The target is a metal-dependent hydrolase with this sequence: MNARGHFLVGAATGIALSLTKQLIQKELYPAREFDFGECATYALVGGGMALVPDLLEPSLRNPNHRQFCHSVVFGGLVLYACCGKHTHSLPVAARDLLAVGAMAYCSHLSVDALTPRSIRFC

The starting binder is a nanobody with this sequence: QVQLQESGGGLVQPGGSLRLSCAASGSSSSPDDMGWYRQAPGKQRELVAAIDSGGGADYADSVKGRFTISRDNAKNTVYLQMNSLKPEDTAVYYCTALRVFALEFYWGQGTQVTVSS

The two are predicted to dock like this:
């Protein structure tokens, strides 16, 4: 999938996370109004972070560009770095944006995993 | 294992004021939302007020203009300033906290507020 495709999947991931979050918030706190600005922010962060794996390992000079930064193990390292216990001291907005970014990164790897070459474990 | 500890409840005359406080402890992770529910004897729990991490506040219609919710993110503490109290406000007030992406919704032990002559 090309960069536009990954951006769109990442942006959709961000939108889905914002919608899910706000639906849970409205269920538990019914007077809450929908925040369209958050939805837009999550879309932009999600779209941008979905491009990062190919920025780290570009395909232009390496037909096997899906190496360590496209691996299952590295996806796990990204999730730990963005969502692990050490992020619990961060402001809520930063913590939530890290989660959006990590999910968008993994959306790139998941889409690539569905191609014939897939991704490596390491 | 977040623990919510309420304080500030008590007995007050109609027209009086109370300020409830609730501190979250046991985890350094700040909640997305904090709020207050109340339950009067023989009635179902109802939302009183809620506040998000950015300070956006929402209120039940029955308390608008009389109650003010506020939040100190550095202390993970939420406050409920209750003014112009009425006997109908008599209830156990429960602090709540929501961490959306952790799928965690916490309740405090409750604090009794009694408005009576």
């Amino acid at each position: 999938m090309n960069a536009r495709g990954h951006f769109l999947v990442g942006a959709a991931t961000g939108i889905a996370l914002s919608l899910t979050k706000q639906l849970i918030q409205k269920e538990l706190y019914p007077a809450r109004e929908f925040d369209f600005g958050e939805c837009a922010t999550y879309a932009l962060v999600g779209g941008g972070m979905a491009l990062v794996p190919d920025l780290l390992e570009p395909s232009l000079r390496n037909p096997n560009h899906r190496q360590f930064c496209h691996s299952v193990v590295f996806g796990g390292l990204v999730l730990y770095a963005c969502c692990g216990k050490h992020t619990h001291s961060l402001p809520v907005a930063a913590r939530d944006l890290l989660a959006v970014g990590a999910m968008a990164y993994c959306s790139h790897l998941s889409v690539d995993a569905l191609t014939p070459r897939s991704i490596r474990f390491c | 294992q977040v623990q919510l500890q309420e304080s500030g409840g008590g007995l007050v005359q109609p027209g009086g004021s109370l300020r409830l406080s609730c501190a979250a402890s046991g985890s350094s992770s700040s909640p997305d939302d904090m709020g207050w529910y109340r339950q009067a004897p023989g009635k179902q729990r109802e939302l009183v007020a809620a506040i998000d991490s950015g300070g956006g506040a929402d209120y039940a219609d029955s308390v608008k203009g009389r109650f003010t919710i506020s939040r100190d993110n550095a202390k993970n503490t939420v406050y409920l300033q209750m003014n112009s109290l009425k006997p109908e406000d008599t209830a156990v007030y429960y602090c709540t906290a929501l961490r959306v992406f952790a799928l965690e919704f916490y309740w405090g032990q409750g604090t009794q507020v009694t408005v009576s002559s």

The site spans the target's helix and loop from Leu17 to Arg32 and a second stretch from His88 to Ala99. It mixes nonpolar and aromatic side chains (Leu28, Tyr29, Val92) with charged ones (Lys21, Arg32, Arg95, Asp96). Numbering runs sequentially along each chain, without an antibody scheme.

All structures and outcomes here are computed predictions, untested by experiment. Each variant is made from, and compared with, the best binder so far, called the parent sequence.

## Position 53

Problem: Binder Ser53, in CDR2, rests against target Val92. Is leucine in place of Ser53 expected to strengthen, weaken or preserve binding?

Solution: It weakens binding, by this estimate, so serine stays. Leucine meets the same valine and gains no partner, suggesting that extra bulk is unhelpful here.

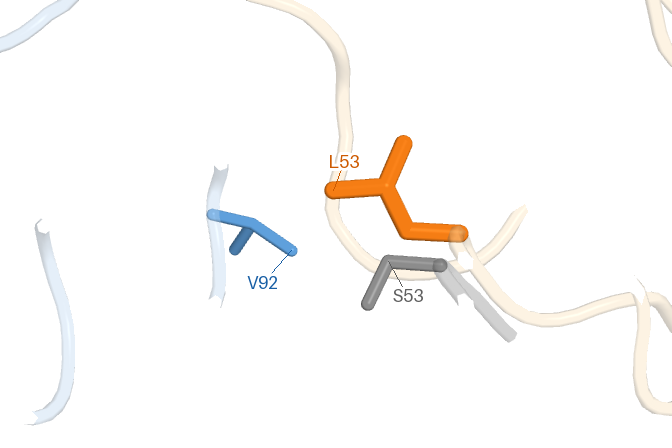
Leucine in place of Ser53 beside target Val92, with the old side chain gray, the new one orange and the target blue. Dashes in these pictures mark polar contacts in a single prediction; the text follows the consensus of the predictions, so the two can differ.

## Position 101

Problem: Binder Phe101, in CDR3, lies against target Lys21 and Asp96. Is the variant with histidine in place of Phe101 predicted to be the better binder?

Solution: No, it is predicted far worse and is dropped. No reliable bound arrangement emerges. A smaller, more polar ring may cover the hydrocarbon stem of target Lys21 poorly.

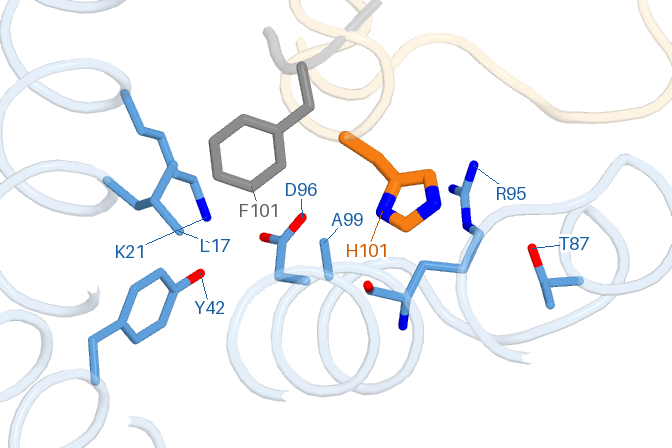
Histidine in place of Phe101, with target residues including Leu17, Lys21, Asp96 and Ala99.

## Position 101 again

Problem: Isoleucine in place of Phe101 puts a branched side chain where the ring meets target Lys21 and Asp96. Which tag fits the prediction: better, worse or tie?

Solution: Worse, by a wide margin, and phenylalanine remains. The binder cannot be placed with confidence. Hydrophobicity alone seems insufficient, and the ring's size and flatness probably matter.

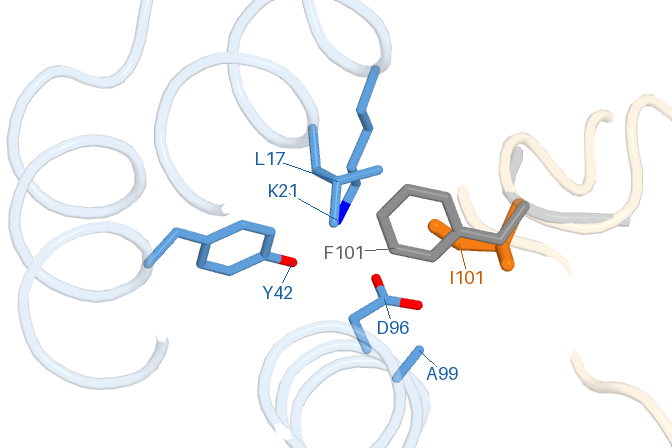
Isoleucine in place of Phe101, with target Leu17, Lys21, Tyr42, Asp96 and Ala99.

## Positions 32 and 105

Problem: Binder Asp32 forms a salt bridge with target Arg95, near the like-charged Asp96, while binder Phe105 covers target Leu28 and Tyr29. How do phenylalanine in place of Asp32 and glycine in place of Phe105 affect predicted binding?

Solution: They weaken it greatly, by this estimate, and neither is kept. The complex has no dependable structure. Losing the charge pair, the aromatic packing or both could be responsible.

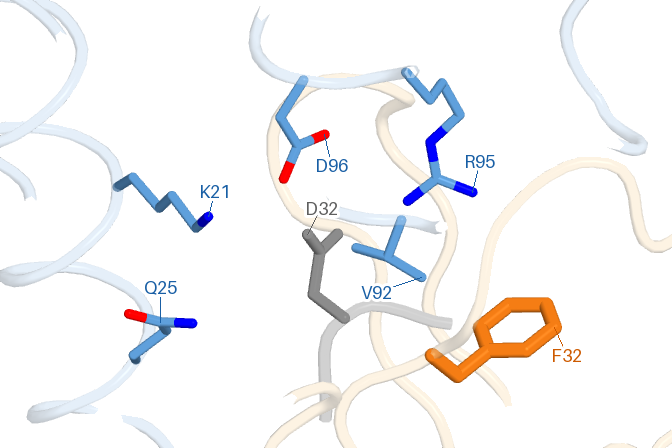
Phenylalanine in place of Asp32, overlaid on the parent's pose near target Lys21, Arg95 and Asp96.

## Position 58

Problem: Binder Asp58, in CDR2, touches target Ala31 and Arg32. Is tyrosine in place of Asp58 predicted to give a better binder?

Solution: Yes, predicted better, and this variant becomes the parent sequence. Tyrosine keeps those contacts and reaches target Glu33. Its broad, neutral ring probably covers this loop better and avoids a negative charge near the glutamate.

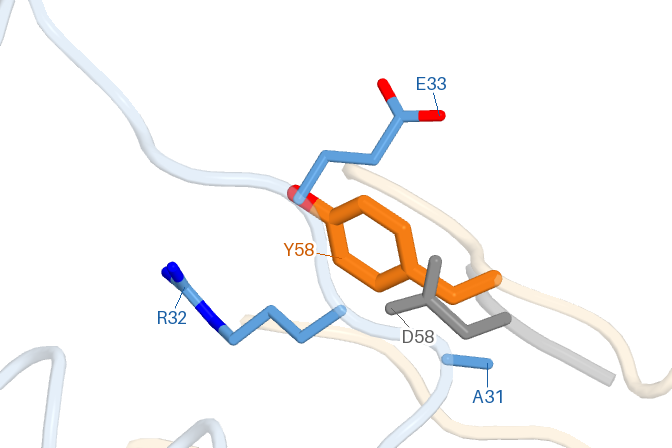
Tyrosine in place of Asp58, with target Ala31, Arg32 and Glu33.

## Position 105

Problem: Binder Phe105 sits on target Leu28 and Tyr29. Is leucine in place of Phe105 predicted better, worse or tied?

Solution: Worse, so the parent sequence stands. Leucine retains target Leu28 but loses Tyr29, which suggests that contact between the aromatic rings is valuable.

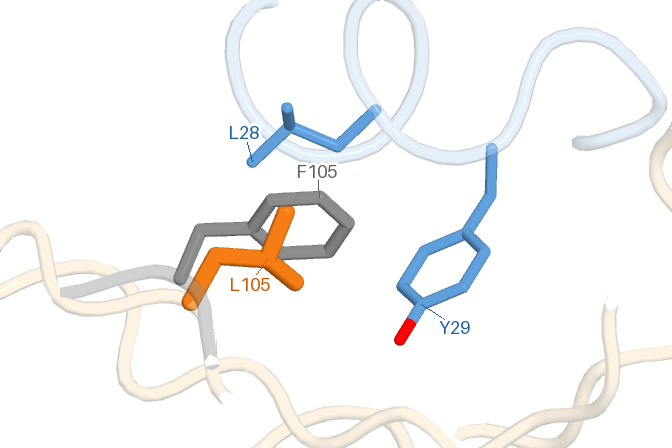
Leucine in place of Phe105, with target Leu28 and Tyr29.

## Position 59

Problem: Binder Tyr59 only grazes target Ala31. Is asparagine in place of Tyr59 expected to strengthen, weaken or preserve binding?

Solution: It preserves binding, by this estimate, and is not adopted. Asparagine makes the same marginal contact, so this side chain probably contributes little.

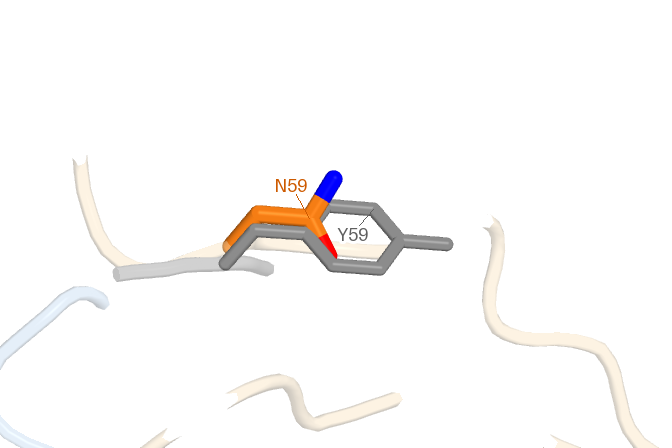
Asparagine in place of Tyr59, with no target residue near enough to show.

## Position 96

Problem: Binder Thr96 touches target Tyr29 and hydrogen-bonds to it. Is valine in place of Thr96 predicted to improve binding?

Solution: No, it is predicted far worse, and threonine stays. The binder's position becomes uncertain. Valine has nearly the same shape but no hydroxyl, pointing to the hydrogen bond as the likely loss.

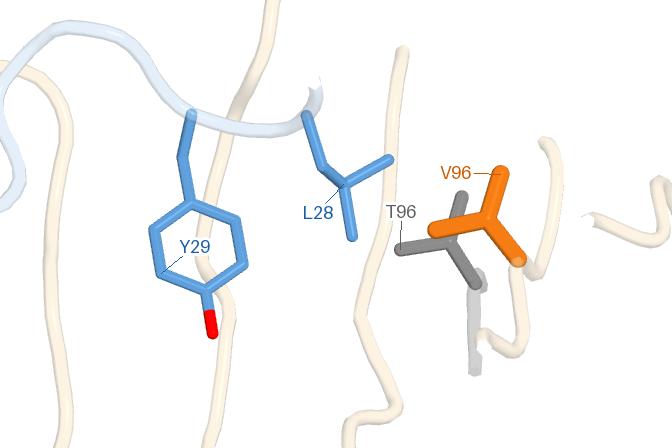
Valine in place of Thr96, with target Leu28 and Tyr29.

## Positions 33 and 99

Problem: Binder Asp33 hydrogen-bonds to target Gln25, touches Tyr29 and pairs with Arg32, while binder Arg99 has no lasting target contact. Is threonine in place of Asp33, with histidine in place of Arg99, predicted better, worse or tied?

Solution: Better, and both enter the parent sequence. Threonine gives up the salt bridge but keeps the target Gln25 bond and Tyr29 contact. Histidine settles against target His88 and Arg95, hydrogen-bonding to the latter. Binder Phe101 gains target Ala99, while binder Ser29 loses its bond to target Arg95. A mostly neutral ring plausibly suits that arginine better than another positive charge, though neither substitution is tested alone.

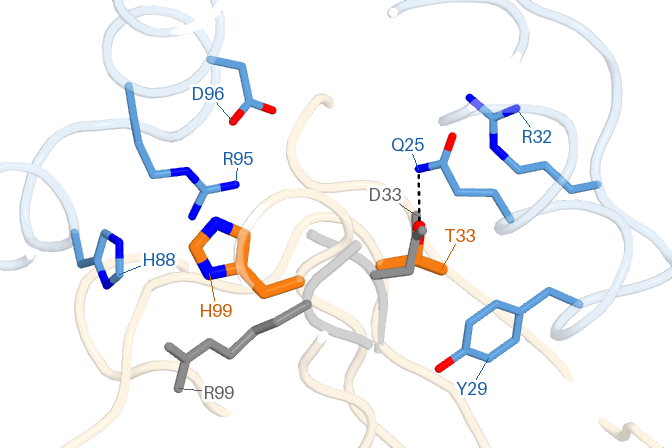
Threonine in place of Asp33 and histidine in place of Arg99, near target Gln25, Tyr29, His88 and Arg95.

## Positions 53 and 105

Problem: Binder Ser53 meets target Val92, and binder Phe105 meets target Leu28 and Tyr29. What is expected of tyrosine in place of Ser53 with methionine in place of Phe105?

Solution: Binding weakens, by this estimate, and both are discarded. Tyrosine adds target Ala93 and methionine keeps the old partners, but binder Ser30 and Asp32 lose their links to the target's His88 and Arg95 region. Added bulk may displace CDR1, although either substitution could be at fault.

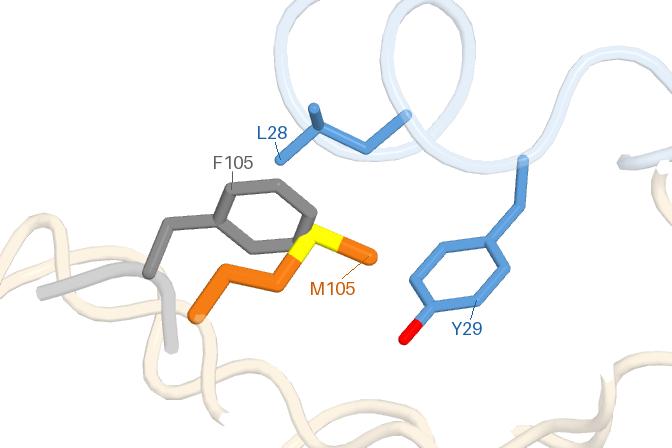
Methionine in place of Phe105, with target Leu28 and Tyr29.

## Positions 98 and 105

Problem: Binder Leu98 nestles among target Ile24, Gln25, Leu28 and Tyr29, sharing Leu28 and Tyr29 with binder Phe105. Is phenylalanine in place of Leu98, with aspartate in place of Phe105, predicted to bind better?

Solution: No, predicted far worse, and the parent sequence is unchanged. No convincing complex forms in the model. Crowding at position 98 or a charge against the nonpolar patch could explain it.

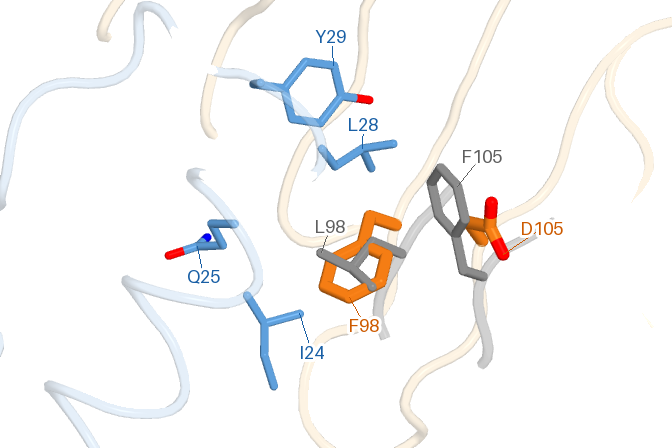
Phenylalanine in place of Leu98 and aspartate in place of Phe105, with target Ile24, Gln25, Leu28 and Tyr29.

## Positions 29 and 98

Problem: Binder Ser29 touches target His88, and binder Leu98 touches target Ile24, Gln25, Leu28 and Tyr29. Which predicted tag suits asparagine in place of Ser29 with isoleucine in place of Leu98: better, worse or tie?

Solution: Tie, and neither is carried forward. Asparagine hydrogen-bonds to target Arg95, while isoleucine loses target Ile24. Binder Ser30 and Asp32 release target Arg95, but binder His99 gains target Val92 and Asp96. Gains and losses appear to cancel.

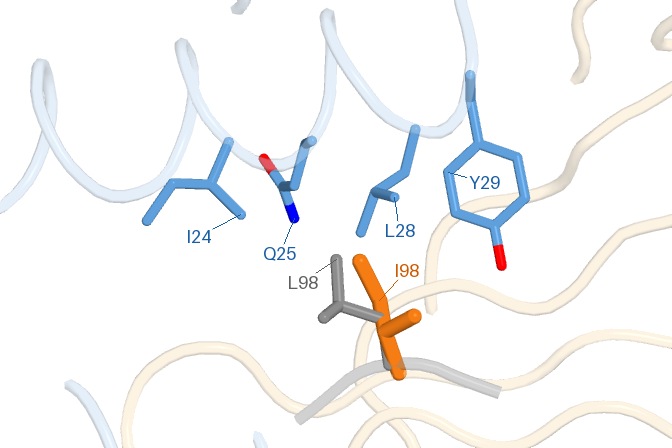
Isoleucine in place of Leu98, with target Ile24, Gln25, Leu28 and Tyr29.

## Position 30

Problem: Binder Ser30 hydrogen-bonds through its backbone to target His88 and Arg95. Is glutamate in place of Ser30 expected to strengthen, weaken or preserve binding?

Solution: It preserves binding, by this estimate, and serine is retained. Glutamate keeps the bond to target Arg95 and trades His88 for the backbone of Val92. Binder Asp32 loses its salt bridge to target Arg95, perhaps offsetting any gain.

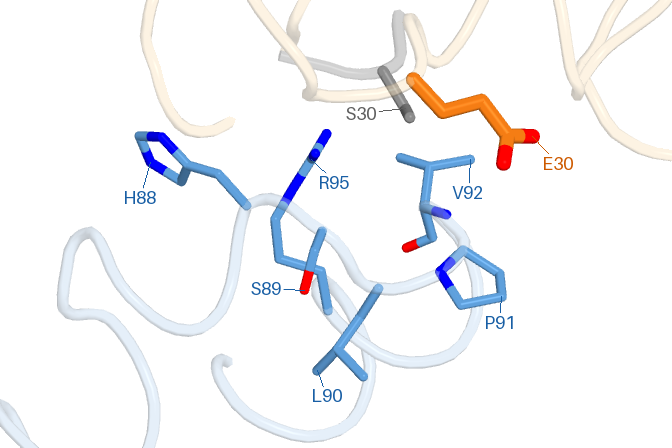
Glutamate in place of Ser30, with target His88 through Val92 and Arg95.

## Position 31

Problem: Binder Pro31 lightly brushes target Val92 and Arg95. Is the variant with tyrosine in place of Pro31 predicted to be the better binder?

Solution: Yes, predicted better, and it becomes the parent sequence. Tyrosine's own contacts are just as faint and do not explain the gain. Binder Ser30, however, adds hydrogen bonds to the backbone of target Ser89 and Leu90, amid some packing shifts elsewhere. Removing the rigid proline may let CDR1 settle more favorably.

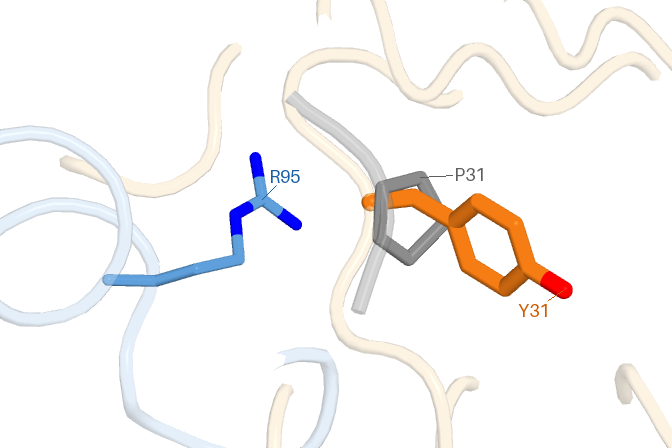
Tyrosine in place of Pro31, with target Arg95.

## Positions 52 and 98

Problem: Binder Asp52 forms a salt bridge with target Arg32, and binder Leu98 contacts target Gln25, Leu28 and Tyr29. Is leucine in place of Asp52, with glycine in place of Leu98, predicted better, worse or tied?

Solution: Much worse, so both are dropped. The new leucine touches target Arg32 without pairing with its charge, and glycine holds no stable contact. Binder Asp32 also loses its salt bridges. Lost packing and lost charge pairing may both contribute.

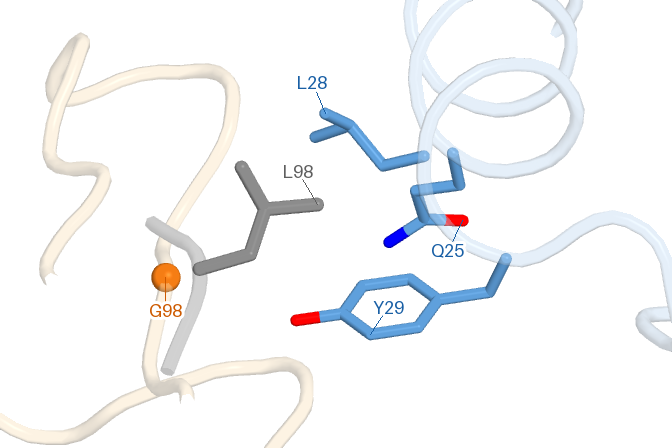
Glycine in place of Leu98, with target Gln25, Leu28 and Tyr29.

## Positions 32 and 105 again

Problem: Binder Asp32 now pairs with target Lys21 and Arg95, and binder Phe105 still covers target Leu28 and Tyr29. What is the estimate for serine in place of Asp32 with methionine in place of Phe105?

Solution: Predicted binding weakens, and the parent sequence stands. Serine only skims the target. Methionine keeps the old partners, but binder Tyr37 and Tyr58 slip off target Tyr29. The missing salt bridges are a plausible cause, though methionine may share the blame.

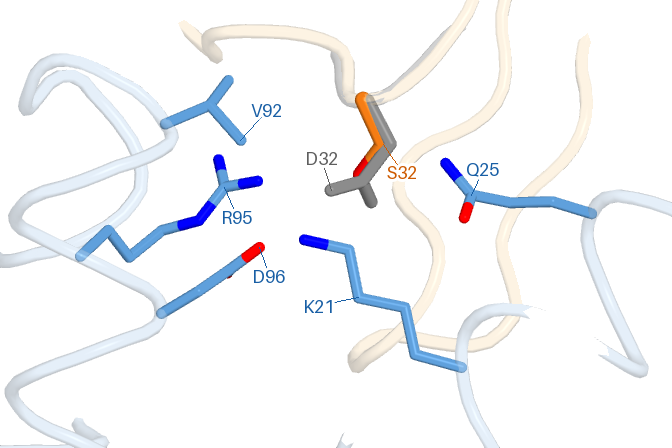
Serine in place of Asp32, with target Lys21, Gln25, Val92, Arg95 and Asp96.

## Position 101 revisited

Problem: Binder Phe101 now contacts target Leu17, Lys21, Asp96 and Ala99. Is glutamate in place of Phe101 predicted to bind better?

Solution: No, predicted worse, so phenylalanine stays. Glutamate forms a salt bridge with target Arg95, which apparently cannot repay the loss of the ring's packing.

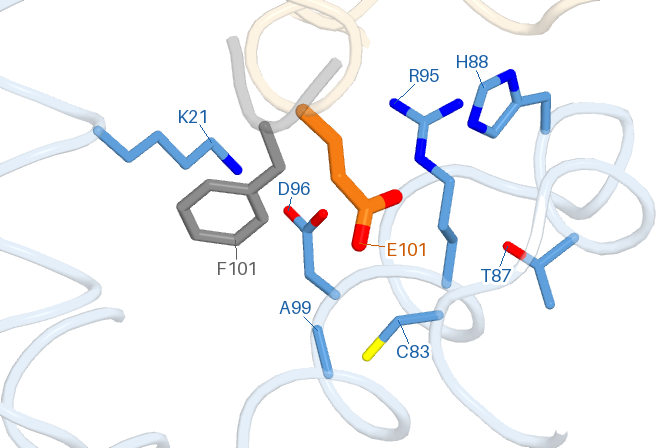
Glutamate in place of Phe101, with target residues including Lys21, His88, Arg95 and Asp96.

## Position 96 again

Problem: Binder Thr96 still touches and hydrogen-bonds to target Tyr29. Which tag fits the prediction for glutamine in place of Thr96: better, worse or tie?

Solution: Far worse, and threonine is kept. Glutamine preserves both interactions, yet binder Ser30 loses its bonds to target His88, Ser89 and Leu90. The longer side chain may shift the whole binder, so a hydrogen bond seems useful here only at the right reach.

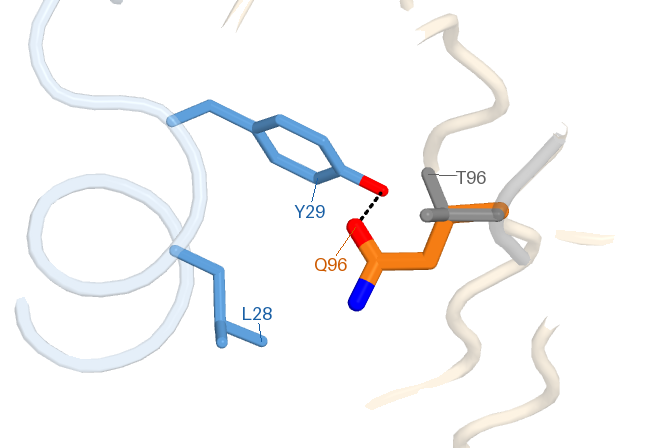
Glutamine in place of Thr96, with target Leu28 and Tyr29.

## What the predictions favor

The best design carries tyrosine in place of Pro31, threonine in place of Asp33, tyrosine in place of Asp58 and histidine in place of Arg99. It is predicted to bind far better than the starting nanobody, and its sequence is: QVQLQESGGGLVQPGGSLRLSCAASGSSSSYDTMGWYRQAPGKQRELVAAIDSGGGAYYADSVKGRFTISRDNAKNTVYLQMNSLKPEDTAVYYCTALHVFALEFYWGQGTQVTVSS

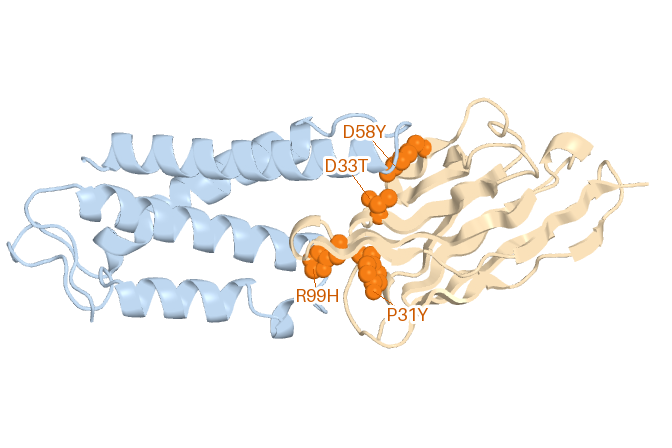
The final complex, with the target pale blue, the binder pale orange and the substituted side chains as orange spheres.

The predictions favor a binder that encloses target Leu28 and Tyr29, using a short hydroxyl side chain at 96, an aromatic ring at 105 and probably a medium aliphatic residue at 98. They also favor phenylalanine at binder position 101, against target Leu17, Lys21, Asp96 and Ala99, and tyrosine at 58, over target Ala31 and Arg32.

Around this core, the favored design matches target Lys21 and Arg95 with binder Asp32, and target Arg32 with binder Asp52. Binder Thr33 and His99 hydrogen-bond to target Gln25 and Arg95, respectively. The evidence for these positions comes only from paired substitutions. Binder Tyr31 appears to help indirectly, by letting its neighbor Ser30 engage the target's backbone from His88 to Leu90.

The predictions disfavor extra bulk at binder position 53, replacing the phenyl ring at 101 or 105, and either a nonpolar or a longer side chain at 96. Variants that remove the acid at 32 or 52, or greatly resize 98, also fare poorly, though always alongside another substitution.